How does a nanobody grip a patch that is mostly loop, where acidic side chains lie among small hydrophobic ones? Charged groups and backbone amides need new partners as they lose water, while nonpolar groups need cover. The patch belongs to a methylated-DNA-[protein]-cysteine S-methyltransferase DNA binding domain-containing protein from Planctomycetaceae.

Target sequence: MSSSRAQAVADVLYELKQAEKLGTLTGVARKAGFNPGVNGKTALNVLDNVRREWPHLQWWRVVKDDGTLCFSEQADLLTRQGISVADDGKSVLVDERVVMEFTAEALSTPKKPVPMN

Starting nanobody: QVQLVESGGGVVQPGRSLRLSCAASGSTFSDYMMGWYRQAPGKQRELVASINSSGDRTNYADSVKGRFTISRDNSKNTMYLQMNSLKPEDTAVYYCYAVPKDVKSLFRPSLFYYWGQGTQVTVSS

All structures and outcomes here are computed, not measured, with each effect coming from a comparison of modelled interfaces. Numbering runs sequentially along each chain, without an antibody scheme, and residues belong to the nanobody unless marked as the target's.

At the start, M33 in CDR1, N52, S53 and R57 in CDR2, and K101 in CDR3 gather around target D87. Further along CDR3, residues 105 to 110 meet target D66, G67 and the stretch from V92 to E96.

What does N52E+S105Q do to the starting design?

Prediction: Computed binding goes down sharply. N52 originally rests against target D87, while S105 touches target G67 and hydrogen-bonds to the backbone of target V92. The variant has no reliable pose, so repulsion between glutamate and target D87 is only a possible cause.

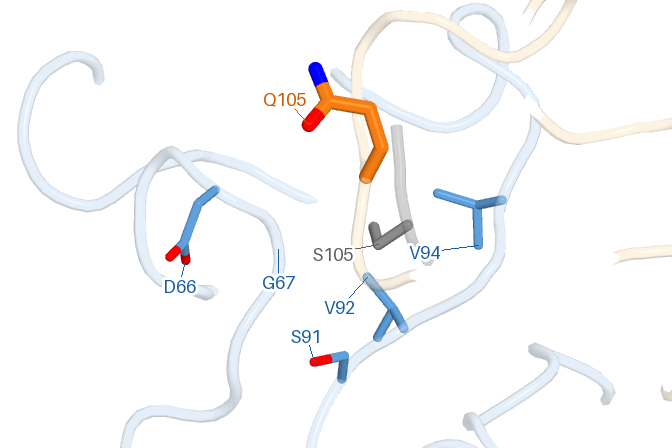
S105Q near target G67 and V92, with the old side chain gray, the new one orange and target residues blue. Here and below, any dashes link polar atoms that lie close in one sampled model; some don't hold up in repeat predictions, and the text doesn't count them.

How does R57K+K104Q fare?

Prediction: It is a far poorer predicted binder, with no dependable placement. R57 hydrogen-bonds to the backbone of target D87 and D88, whereas K104 in CDR3 only grazes target L93. Lysine may not reproduce arginine's spread of hydrogen bonds, though either substitution could be responsible.

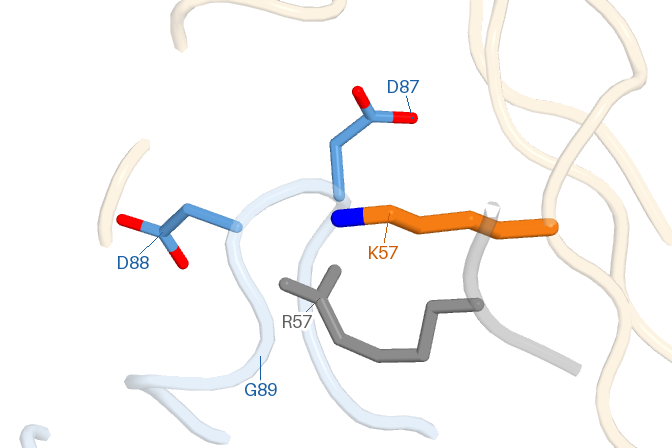
R57K beside target D87, D88 and G89.

What follows from S53A+S105D?

Prediction: The pair is predicted to impair binding severely. It removes the hydroxyls that bond to target D87 and V92, and may bring a negative charge near target D66. No trustworthy pose emerges to distinguish these explanations.

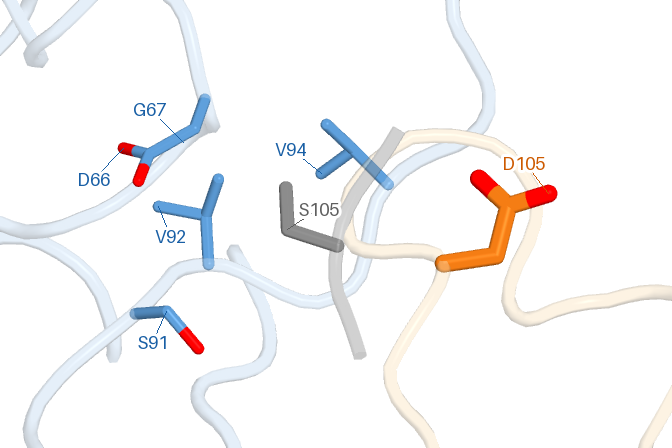
S105D laid onto the earlier pose, near target D66, G67 and V92.

What about S105I alone?

Prediction: This variant is expected to be a weaker binder, so the starting design stays. Isoleucine touches target D66 and G67 but loses serine's hydrogen bond to target V92. F107 gains a backbone bond with target E96, while S110 loses one to target D95. Added nonpolar contact apparently fails to repay the losses.

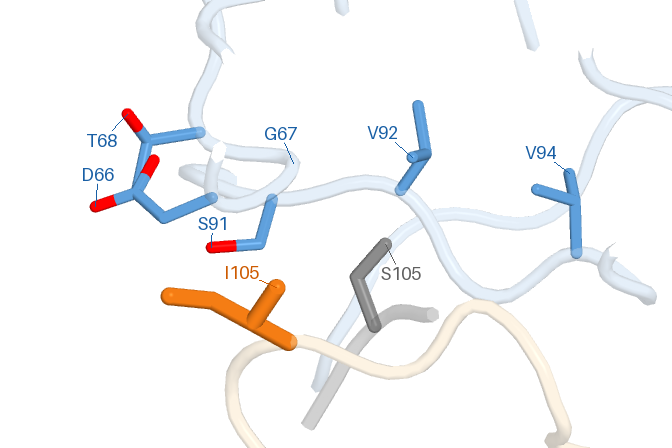
S105I among target D66, G67, S91 and V92.

Where does S105G+L106I lead?

Prediction: Computed binding goes up, making this the best design so far. The G105 backbone bonds to target S91 and pairs with the backbone of target V92 and V94. L106 lay against target D66 and G67; I106 reaches target G67, V94, E96 and V99. S110 gives up its bonds to target D95. Removing the side chain at 105 plausibly lets the backbones approach, but the two substitutions' contributions cannot be separated.

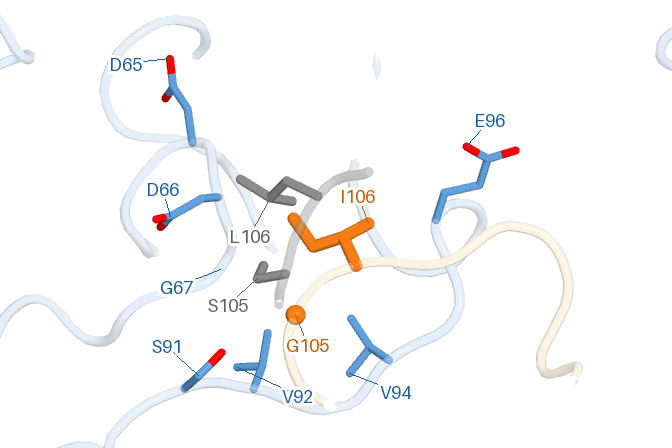
S105G+L106I with target G67, S91, V92, V94 and E96.

With that pair carried forward, what does S53R+G105A do?

Prediction: The variant is predicted to bind much more weakly, and its pose is uncertain. Arginine replaces the small hydroxyl bonded to target D87, and even a methyl at 105 might crowd the backbone pairing with target V92 and V94.

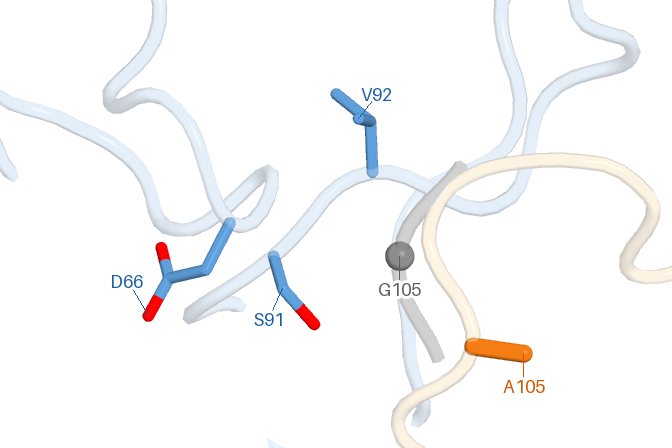
G105A near target D66, S91 and V92.

How does M33Y+G105M compare with the best design so far?

Prediction: It is expected to be a far weaker binder. M33 contacts target A86, D87 and L93, and G105 lies along the target backbone. Both positions grow, so crowding is plausible, although there is no credible pose to show it.

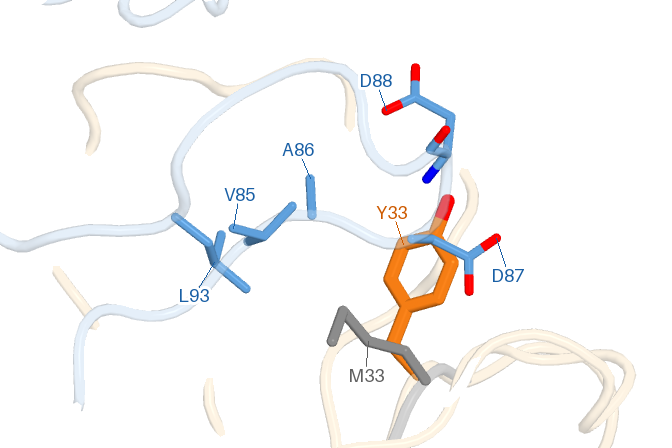
M33Y laid onto the earlier pose, near target A86, D87 and L93.

What is the effect of N59R in CDR2?

Prediction: It is predicted to improve binding and is kept. Asparagine touched target T79; arginine retains that contact, reaches target A75 and forms a salt bridge with target D76. A long cationic side chain seems to suit this acidic spot on the helix, even though R57 loses its bond to the backbone of target D87.

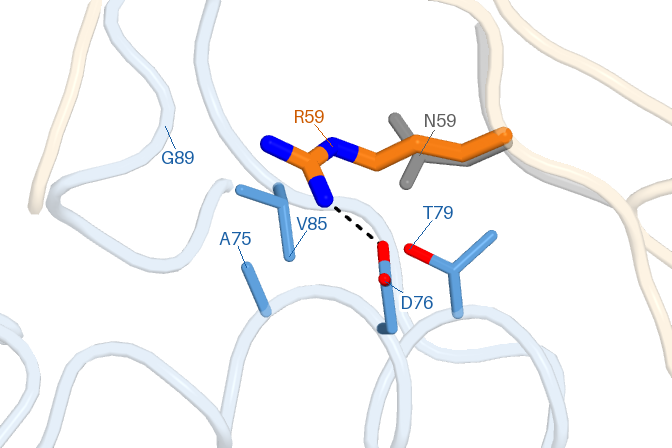
N59R beside target A75, D76 and T79.

What happens on adding F107L+P109S in CDR3?

Prediction: The result is a better predicted binder, and both substitutions carry forward. F107 leaned on target V94 and E96; L107 bonds to them backbone to backbone and contacts target L93. P109 only brushed target D95, and S109 has no persistent contact. A smaller side chain at 107, release of proline's constraint, or both may let the backbone pairing extend.

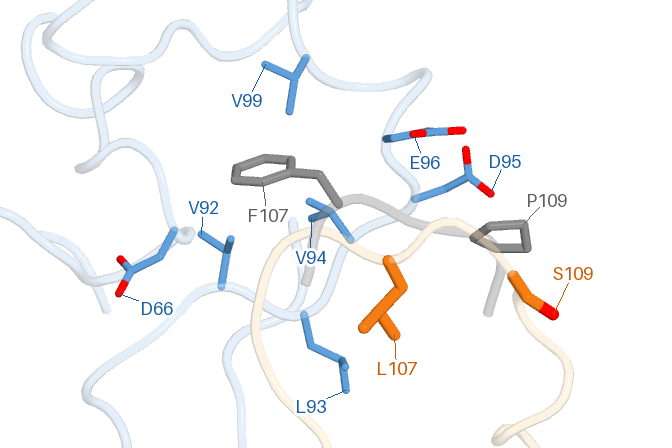
F107L+P109S along target L93, V94, D95 and E96.

How does this design respond to N52F+G105D?

Prediction: Computed binding drops steeply, leaving no convincing pose. A bulky ring replaces the asparagine against target D87, and a carboxylate replaces glycine's hydrogen beside the target backbone. Either might obstruct the fit.

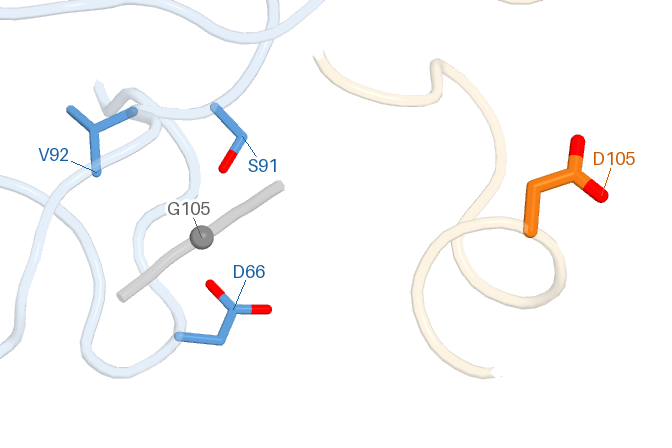
G105D laid onto the earlier pose, near target D66, S91 and V92.

What does V103P do in CDR3?

Prediction: It is predicted to impair binding greatly, and the complex cannot be modelled with confidence. V103 scarcely meets target A86 and L93, so lost contact explains little. Proline restricts the backbone and removes an amide hydrogen, which may distort the loop leading into G105.

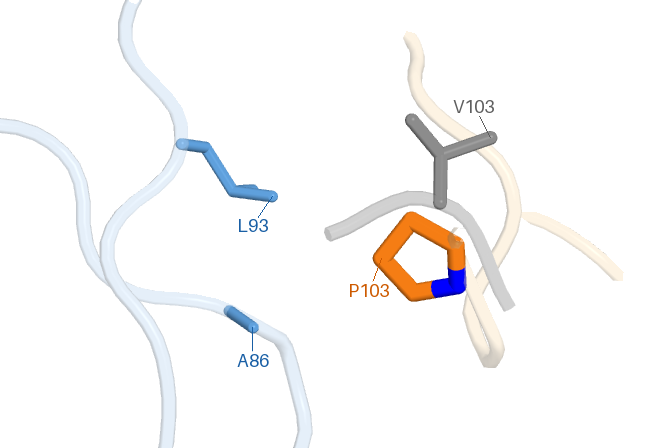
V103P near target A86 and L93.

How does I106R fare on this acidic surface?

Prediction: It is a much poorer predicted binder. Isoleucine's contacts with target G67, E96 and V99 give way to a backbone bond with target D66, and no salt bridge appears. G105 also loses its pairing with target V92 and V94, suggesting that a hydrophobic residue at 106 helps hold its neighbour in place.

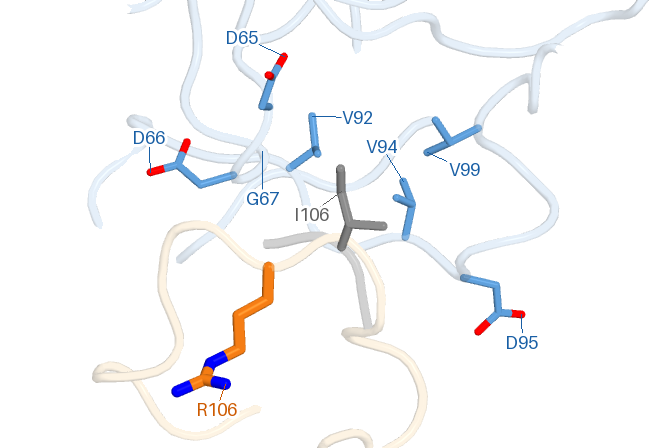
I106R among target D66, G67, V94 and V99.

What comes of V103W+Y113M, both in CDR3?

Prediction: Computed binding goes down. Tryptophan, like valine, only skims target A86 and L93, while methionine fails to keep the contact of Y113 with target L93. Uncovering that leucine is a reasonable explanation, though a cost from tryptophan is not excluded.

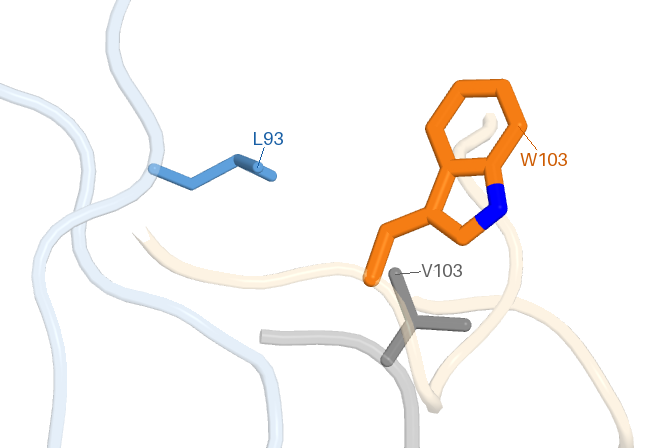
V103W beside target L93.

What does S53A do by itself?

Prediction: Computed binding is essentially unchanged, and serine stays. Alanine loses the side-chain hydrogen bond to target D87 but keeps the backbone one. The hydroxyl thus seems dispensable, which points toward S105D in the earlier S53A+S105D, although that pair was made in a different background.

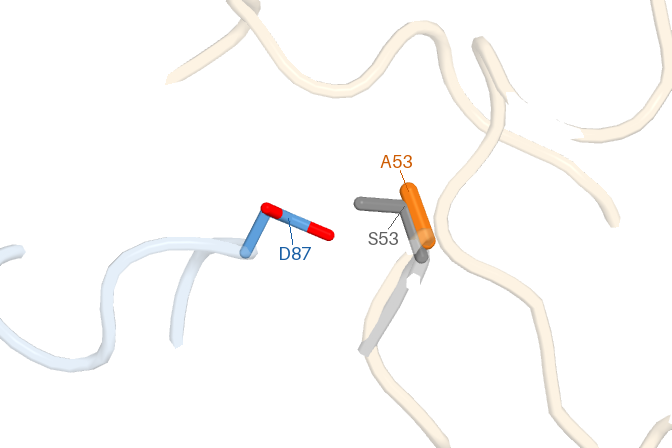
S53A beside target D87.

What results from K101L+G105I?

Prediction: The variant is expected to be a much weaker binder and finds no settled pose. It removes a positive charge beside target D87 and puts a branched side chain where glycine pairs with target V92 and V94. Both could contribute.

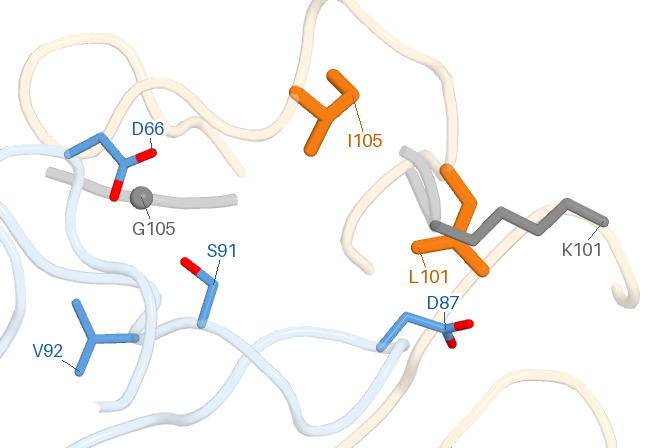
K101L+G105I laid onto the earlier pose, near target D66, D87, S91 and V92.

And M33Y on its own?

Prediction: It is predicted to bind far more weakly. Tyrosine keeps methionine's contacts with target A86 and D87 and adds target L93, so the contacts do not explain the result. It does mean that the outcome of M33Y+G105M cannot be assigned to position 105 alone.

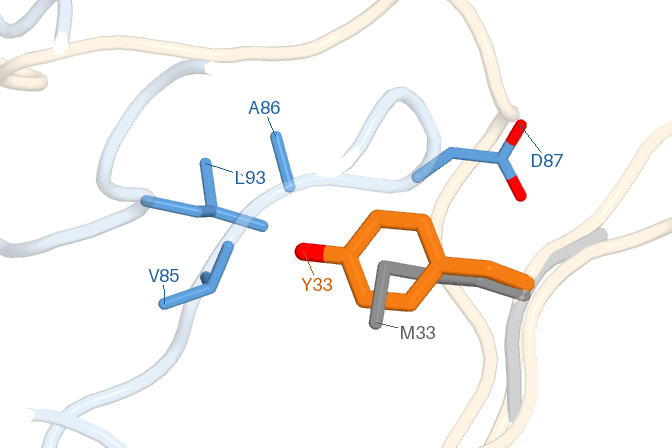
M33Y with target V85, A86, D87 and L93.

How does M33N+G105F turn out?

Prediction: Computed binding falls a long way, with no well-defined pose. Asparagine offers target A86 less nonpolar surface than methionine, and phenylalanine may force the paired backbones apart, but neither effect is isolated.

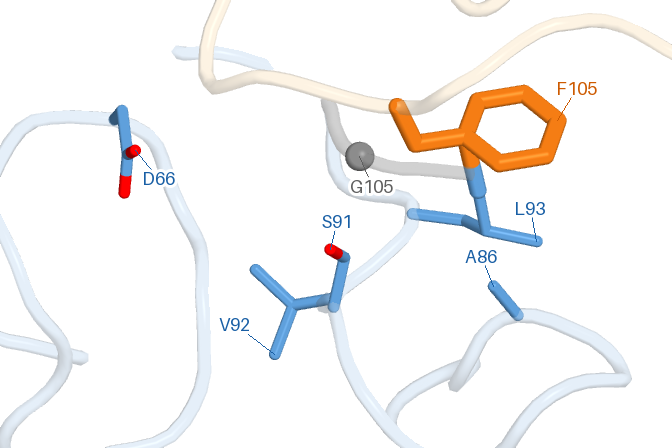
G105F near target D66, S91, V92 and L93.

What does N52R+G105R bring?

Prediction: It is a far poorer predicted binder. R52 keeps the contact with target D87 and adds a bond to its backbone. R105 meets target D65 and D66 in place of glycine's bonds to target S91, V92 and V94, while I106 leaves target G67 and L107 leaves target L93. New contacts, including a salt bridge from R57 to target D76, apparently cannot compensate for the disturbed CDR3.

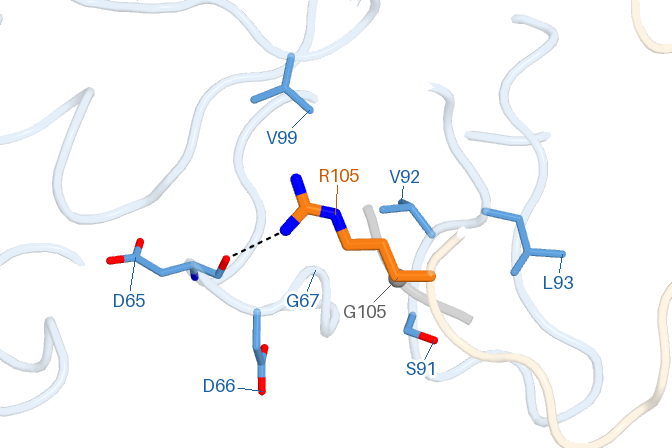
G105R among target D65, D66, S91 and V92.

The best design overall carries N59R+S105G+L106I+F107L+P109S and is predicted, with a confidently modelled interface, to bind far more tightly than the start.

Final sequence: QVQLVESGGGVVQPGRSLRLSCAASGSTFSDYMMGWYRQAPGKQRELVASINSSGDRTRYADSVKGRFTISRDNSKNTMYLQMNSLKPEDTAVYYCYAVPKDVKGILRSSLFYYWGQGTQVTVSS

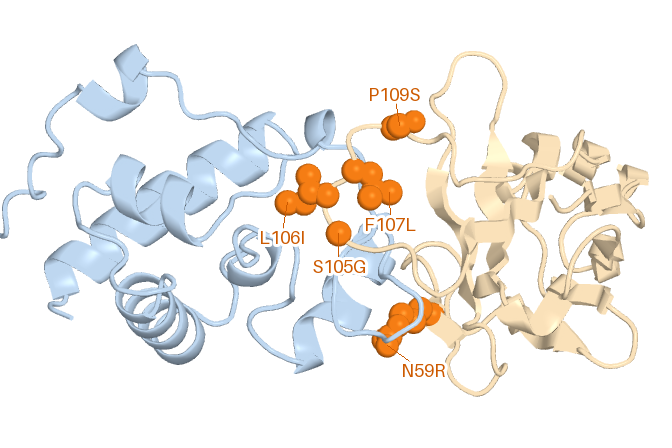
The whole final complex, with the target pale blue, the binder pale orange and side chains that differ from the start as orange spheres.

Against this target, the predictions favor a CDR3 whose backbone pairs with target V92, V94 and E96. That arrangement has glycine at 105, isoleucine at 106 against target G67 and V99, and leucine at 107, introduced together with serine at 109. The nanobody's V99, L107 and Y113 cover target L93. Positive charge is favored where it finds a partner, as arginine at 59 does in target D76. Around target D87, the predictions support keeping M33, N52 and K101, although the latter two are never varied alone, and accept serine or alanine at 53.

They disfavor tyrosine at 33, proline at 103 and arginine at 106. Every variant that replaces G105 is also a much poorer predicted binder, though each carries a second substitution. Extra bulk or charge appears to be a poor trade when it costs the backbone pairing.